Substitutions in a minibinder against an NmrA-like protein

The target was the NmrA-like domain-containing protein from Fusarium falciforme.

Target sequence: MIYIDHRIVGDGNQKFGLIDLADIGKYVAQIVSDPRTLNKRVFAYTEALSMNEMWDTMAKASGETPAKDYISEAEVNQVIKETRQRLDASPKPVTHPDNIMDIANYNMGQYRISWCIRGDNTPEYADYLGYVDFWNLFPNFPRGRSLTEFYQYVLGNDLSDLPGYPYTAAGVRK

Starting binder: MATDEEVFEALADAFEALVEAAAEVLGSDDPRVELVVNVDGQPYRVYVARSEDLLDDLDDDDPAYEIVLGDGLSILVKRES

Here is the predicted structure of the unmutated complex.
């Protein structure tokens, strides 16, 4: 079962890197063909946006203004805590089917705190960690599809034929 | 050595697998997907996982390319001998 909580985490202003799954192959191809990247960690992204910016992008593309719904950092941390406690108390192995939903919620909570609160998935944090920024190596490389372009494509097409949606790709797969 | 276009086309041939791996690693406890991509007769071993779950397994002697993607995935590419 794939299930995505669409609520905006925290104040919604922490940026994180985004990349369209359809473009991953071309970024990887550029990286592996250049000897400067050998044995380096390269941070690759098309753009960095916050959840508020992603929401505003969608609203502009659709012409609608859907209500924003928020979940606080404290509430996300509570989900992490409760799922961890249930997993630690379970007499069954972590891989058991009864634990799948708690594992998914625990991991999703960690992801939401990491990206949407701490800023762990940003060009700035990647630089702090010593990663090489893709755009510093390849400033003239053609950018992948922006979130705006992706939404314009989605609004003109049937979503059933598309690979995962970049903003909402995360979730438990059945 | 293969050109950028040839490497891109070979990786695009594995695109569906990469999309499936991305979806699975974000929803799993210990997700790691491994596949082999042939580029002009040269095999490459590719590992895909969440950034925090990948990469402590690197053999220090094997040359590799590591890509940290902005959506929380990491890709490790090794040339297969």
């Amino acid at each position: 079962m794939i299930y995505i909580d669409h609520r905006i985490v925290g104040d919604g202003n922490q940026k994180f890197g985004l990349i369209d799954l359809a473009d991953i192959g071309k970024y990887v191809a550029q990286i592996v063909s250049d000897p400067r990247t050998l044995n380096k960690r390269v941070f690759a992204y098309t753009e960095a946006l916050s959840m508020n910016e992603m929401w505003d992008t969608m609203a502009k593309a659709s012409g609608e203004t859907p209500a924003k719904d928020y979940i606080s950092e404290a509430e996300v941390n509570q989900v992490i805590k409760e799922t961890r406690q249930r997993l630690d108390a379970s007499p069954k192995p972590v891989t058991h089917p009864d634990n799948i939903m708690d594992i998914a919620n625990y991991n999703m909570g960690q992801y939401r705190i990491s990206w949407c609160i701490r800023g762990d998935n940003t060009p700035e944090y990647a630089d702090y960690l010593g990663y090489v920024d893709f755009w510093n190596l390849f400033p003239n490389f053609p950018r992948g599809r922006s979130l705006t372009e992706f939404y314009q494509y989605v609004l003109g097409n049937d979503l059933s034929d598309l690979p995962g949606y970049p903003y909402t790709a995360a979730g438990v797969r059945k | 050595m293969a050109t950028d276009e040839e490497v891109f086309e070979a990786l695009a041939d594995a695109f569906e697998a990469l999309v499936e791996a991305a979806a699975e690693v974000l929803g799993s406890d210990d997700p790691r997907v491994e596949l082999v991509v042939n580029v002009d007769g040269q095999p490459y071993r590719v590992y895909v996982a969440r950034s925090e779950d990948l990469l402590d397994d690197l053999d220090d002697d094997d040359p590799a390319y590591e890509i940290v993607l902005g959506d929380g995935l990491s890709i490790l590419v090794k040339r297969e001998s």

Every gain, loss or lack of change described here was computed rather than measured, as was every structure.

The first variant combined R50L and G70A, for a large predicted gain over the starting binder. Both were loop positions. R50 had only grazed target N107, and L50 made no lasting contact. A70 kept glycine's backbone hydrogen bonds to target A44 and N121 while adding packing against G17, L18, F43 and Y45. Its methyl group plausibly filled a small hollow, although neither substitution was tested alone. This variant became the incumbent, the design on which further changes were made.

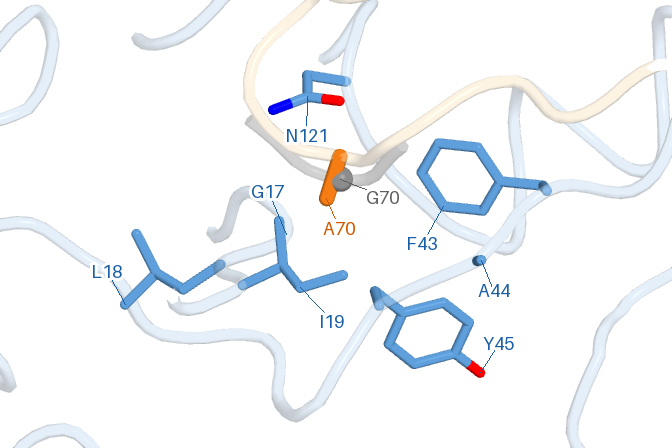
G70A near target G17, L18, F43 and Y45, with the old side chain gray, the new one orange and target residues blue. The close-ups each come from a single predicted structure, whose polar contacts are dashed; the text goes by what most predictions agree on, which may be fewer bonds.

E52D with V77I produced a large predicted loss. In the binder's second helix, D52 kept the hydrogen bond to target Y131 and added a salt bridge to R41. In the fourth strand, however, I77 only brushed target V32, where valine had packed, and binder F8 lost several contacts. Poorer packing may have outweighed the new charge pair, and the incumbent stayed.

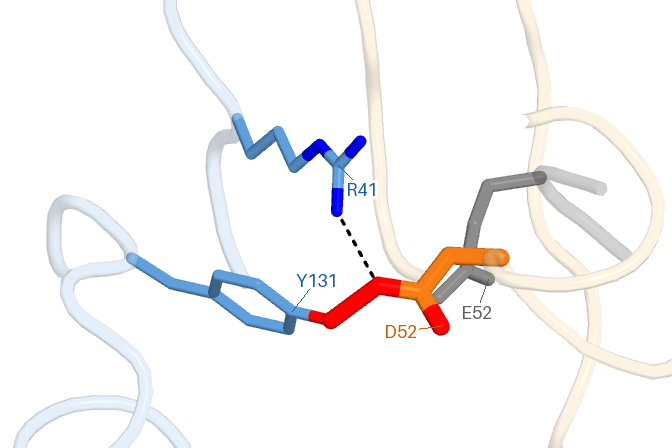
E52D beside target R41 and Y131.

E16Q gave a predicted gain. In the binder's first helix, glutamate had scarcely reached target G25. Glutamine packed against target A22 and G25 and hydrogen-bonded to the backbone of L21, I24 and G25. The likely reason is that an amide can donate hydrogen bonds to backbone carbonyls, which a charged carboxylate cannot. This variant became the incumbent, carrying E16Q alongside R50L and G70A.

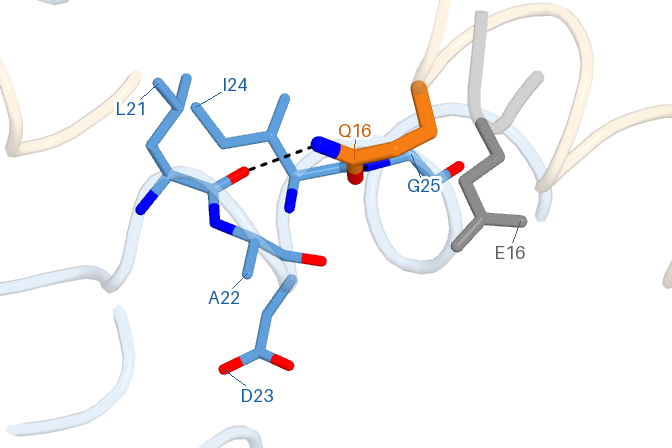
E16Q beside target residues L21 through G25.

A large predicted loss followed from Y65R. Tyrosine, in the binder's third strand, had rested against target V32, T37 and L38. Arginine retained those neighbors and added hydrogen bonds to target T37 and the D34 backbone. An aromatic ring may suit this partly nonpolar patch better than a flexible, charged side chain, though the contacts alone did not explain the loss.

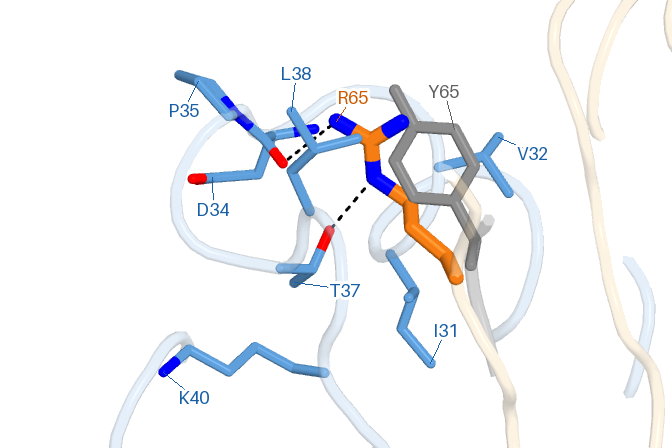
Y65R among target V32, D34, T37 and L38.

Pairing A23L with Y65R left predicted binding about unchanged, so the incumbent remained. R65 made the same contacts as before, while L23, in the first helix, reached target L21, where alanine had made no stable contact. That added hydrophobic packing may have offset the cost of arginine.

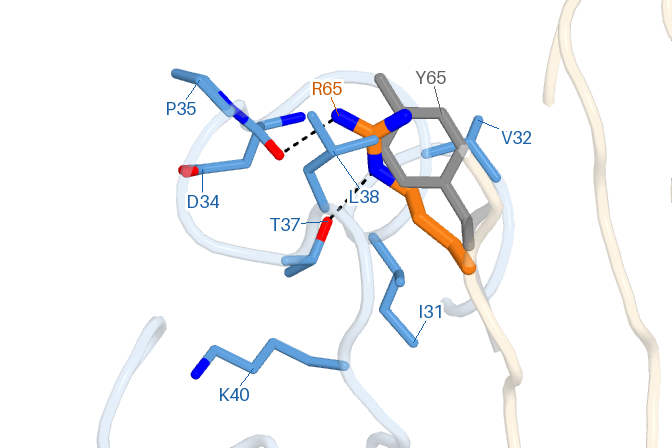
Y65R near target V32, D34, T37 and L38.

Q16E and V68D together brought a predicted loss. Restoring glutamate removed Q16's hydrogen bonds to the target backbone. In the third strand, D68 kept its backbone pairing with target V42 and A44 and gained a hydrogen bond to Y131, but gave up valine's packing against F43. The reversal at position 16 could account for the result, leaving the effect of aspartate uncertain.

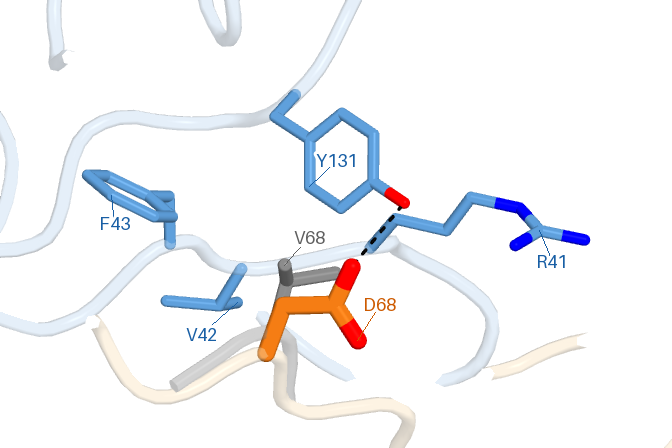
V68D beside target V42, F43 and Y131.

For A64S with Y65R, the predicted loss was large. Binder loop residue 64 bonded to target N39 through its backbone, and serine did so just as alanine had. R65 repeated its earlier contacts, while binder E52 and D56 lost polar links to target Y131 and R41, respectively. Serine apparently offered nothing to compensate for replacing tyrosine.

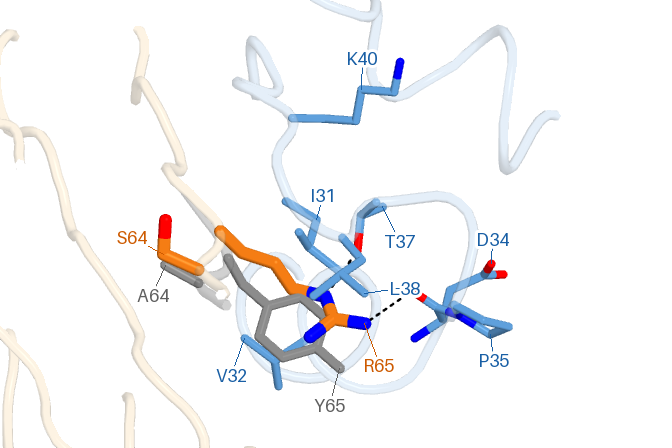
Y65R and A64S with target V32, D34, T37, L38 and K40.

A23L alone was about neutral in the predictions and was not kept. Leucine again reached target L21, while binder D29 lost contact with target T95. Its apparent benefit alongside Y65R did not appear with tyrosine in place, a reminder that the effects of substitutions need not add up.

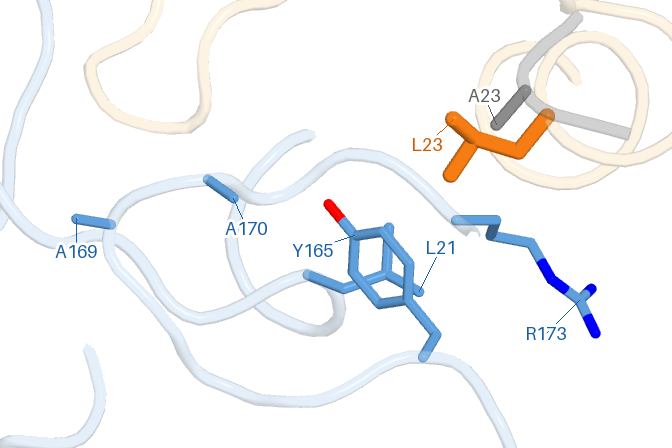
A23L near target L21, Y165 and A169.

I75L led to a large predicted loss. Isoleucine, in the fourth strand, had lain at the edge of contact with target V28, and leucine packed against it. Elsewhere, binder F8 parted from target Q30, and binder D29 from target T95. Moving the side chain's branch point may have disturbed the binder's fit, but the size of the loss had no clear explanation.

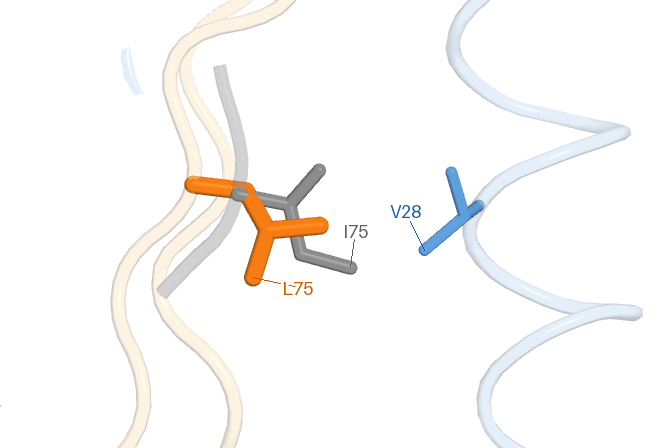
I75L beside target V28.

The variant carrying E52K and D56E showed neither a clear predicted gain nor a loss, and was set aside. K52 still lay against target Y131 but lost the hydrogen bond to it and the contacts with R41. E56 lacked aspartate's salt bridge to target R41. These polar links from the second helix therefore seemed dispensable.

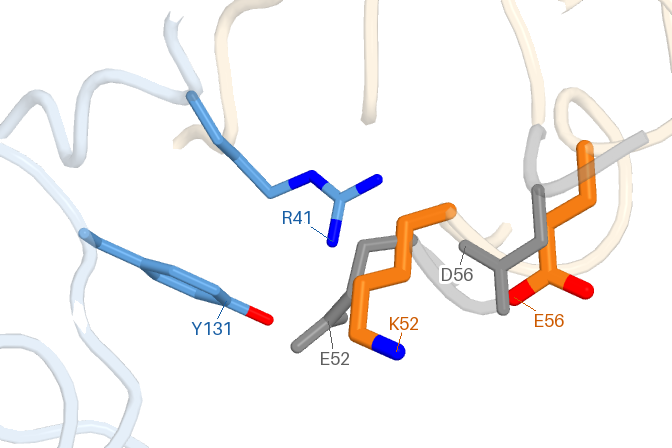
E52K and D56E with target R41 and Y131.

With I67L came a large predicted loss. Isoleucine in the third strand had touched target I31, whereas leucine also reached Y27, V28 and A44. However, neighboring binder E66 lost its backbone hydrogen bond to target K40, and binder D71 moved its packing from target I19 to W115. Leucine's shape may have displaced the strand despite touching more of the target.

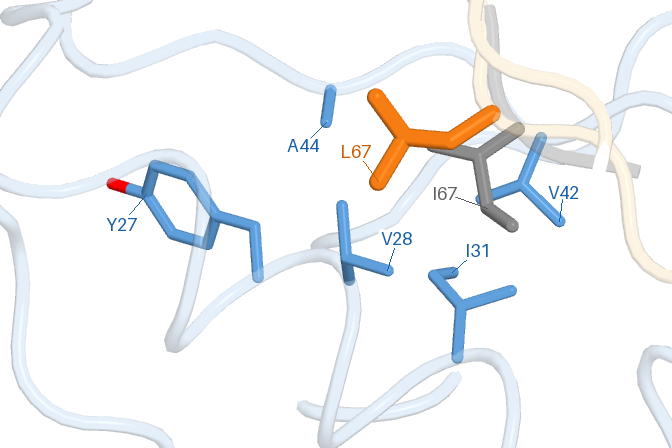
I67L among target Y27, V28, I31 and A44.

E66R made little predicted difference and was not adopted. In the third strand, it replaced a salt bridge to target R41 with neighboring positive charges, keeping the backbone bond to V42 but not to K40. The salt bridge thus appeared unnecessary, and losing the K40 bond was probably not enough to explain the I67L result.

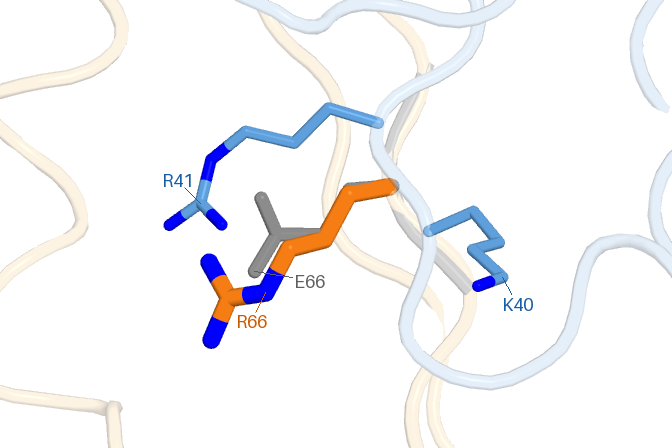
E66R beside target K40 and R41.

Combining Y65E with E66P caused a large predicted loss. Neither new residue held a lasting contact, and the binder shifted on the target. Glutamate lacks tyrosine's broad packing surface, and proline lacks the backbone NH used in strand pairing, so either could have loosened the third strand.

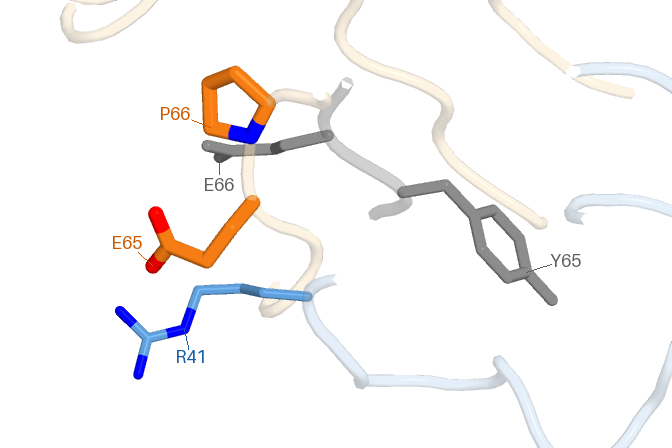
Y65E and E66P near target R41, with the old binder laid onto the new pose.

D71H resulted in a large predicted loss. Both aspartate and histidine at this binder loop position touched target I19, and the only contact lost was between binder D29 and target T95. That contact had also vanished with the neutral A23L, so the contacts left this outcome unexplained.

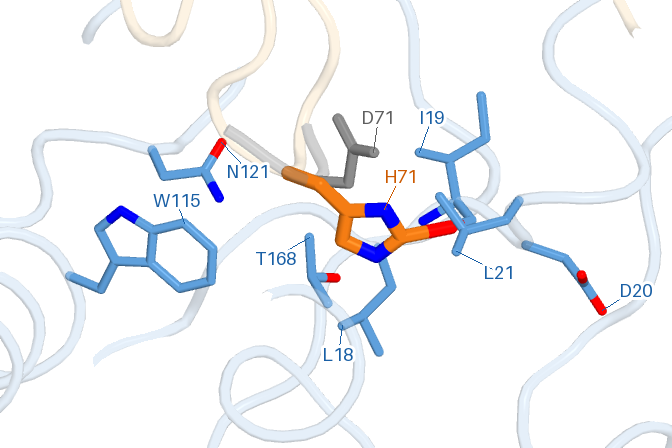
D71H near target I19, D20, W115 and N121.

D62S plus Y65K yielded a predicted loss. Binder loop residue 62 remained only marginally in contact with target N39. Like arginine, K65 kept tyrosine's packing partners and added hydrogen bonds, here to target T37 and the backbone of V32 and D34, while binder V77 lost contact with target V32. This was consistent with a preference for tyrosine, although lysine was not tested alone.

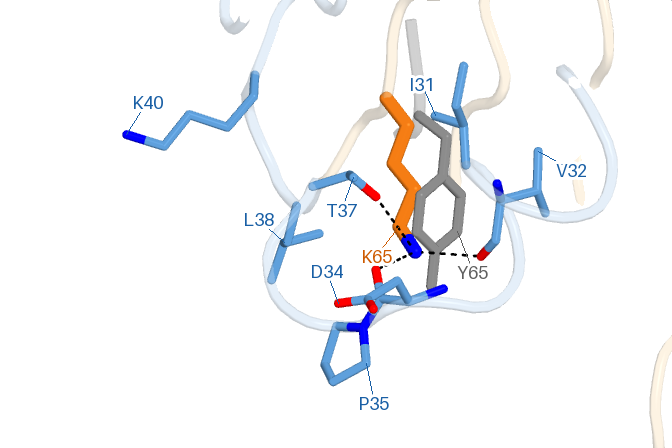
Y65K among target V32, D34, T37 and L38.

The predicted loss from A70D was large. Alanine had nestled among target G17, L18, I19, F43 and Y45, but with aspartate the binder could not be placed reliably. No new contacts could be read, though a larger, charged group probably fitted this snug hollow poorly.

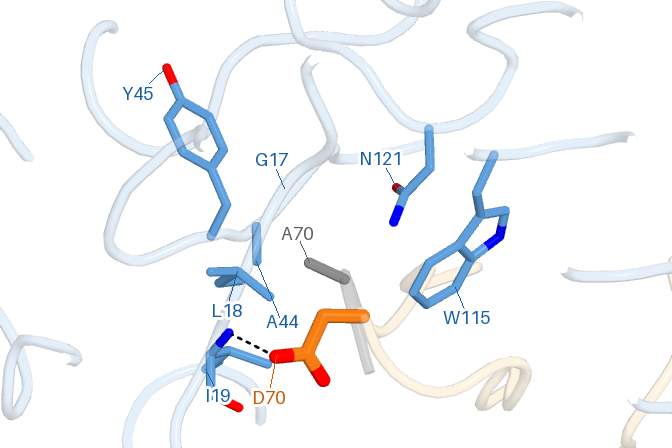
A70D with target G17, L18, I19, A44 and Y45.

Together, V68M and L69Y gave a large predicted loss. In the third strand, M68 preserved valine's contacts. L69 had packed against target I24, and tyrosine extended to I19, Y27, V28 and A44, adding hydrogen bonds to the target backbone. The extra bulk may have crowded the interface, but neither substitution could be singled out.

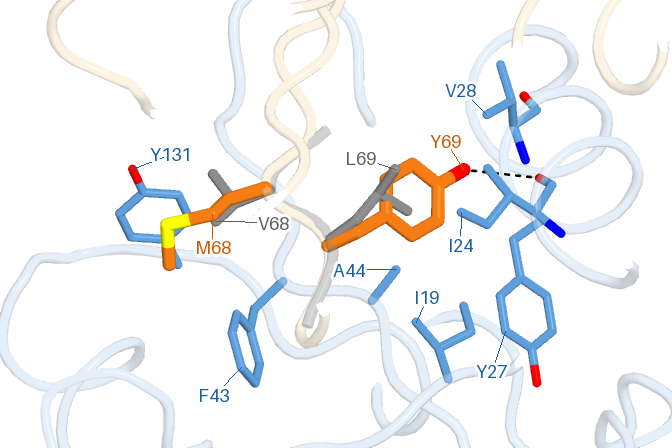
V68M and L69Y among target I24, Y27, V28, F43 and Y131.

L11F with A12G incurred a large predicted loss. In the first helix, F11 packed against target V28, A29 and V32, where leucine had made only glancing contact with A29 and S33. G12 lost alanine's contact with target K26, and binder F15 and Q16 also lost contacts. The larger ring may have repositioned the helix, or glycine may have destabilized it.

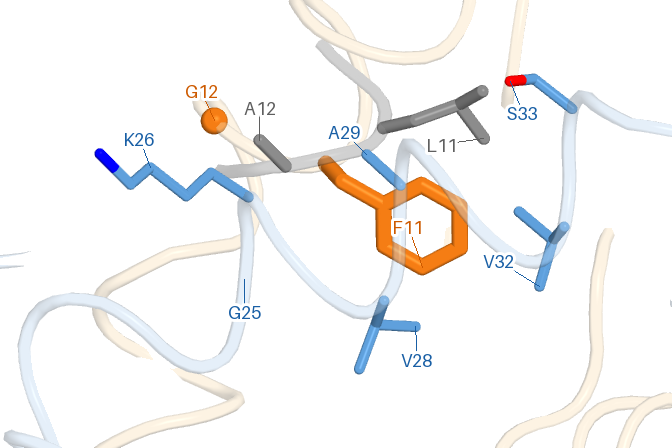
L11F and A12G near target K26, V28, A29 and V32.

The best design overall was the incumbent carrying E16Q, R50L and G70A, with a large predicted gain over the start and a confidently modelled interface.

Final binder: MATDEEVFEALADAFQALVEAAAEVLGSDDPRVELVVNVDGQPYRVYVALSEDLLDDLDDDDPAYEIVLADGLSILVKRES

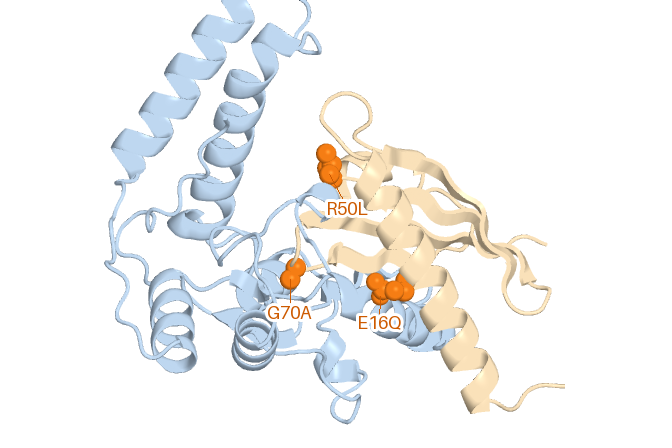
The final complex, with the target pale blue, the binder pale orange and side chains that differ from the start as orange spheres.

For this target, the predictions favored a binder whose residues 64 to 70 paired through their backbone with target N39 to A44, while the first helix lay along target L21 to V32. They favored a small nonpolar alanine at binder position 70 and a neutral, hydrogen-bonding glutamine at 16. Around these, the preferred binder residues were aromatic Y65, aliphatic I67, V68, L69, I75 and V77, and D71, with F8, A12 and F15 supplying helix packing, although several were never varied individually. Charges at binder positions 52, 56 and 66 seemed to matter little. The predictions argued against aspartate at 70, histidine at 71, leucine at 67 or 75 and, in most combinations, a charged residue at 65. They also disfavored the paired changes that put proline or extra bulk in the third strand, or phenylalanine and glycine in the first helix. Added contacts alone were a poor guide to a predicted gain.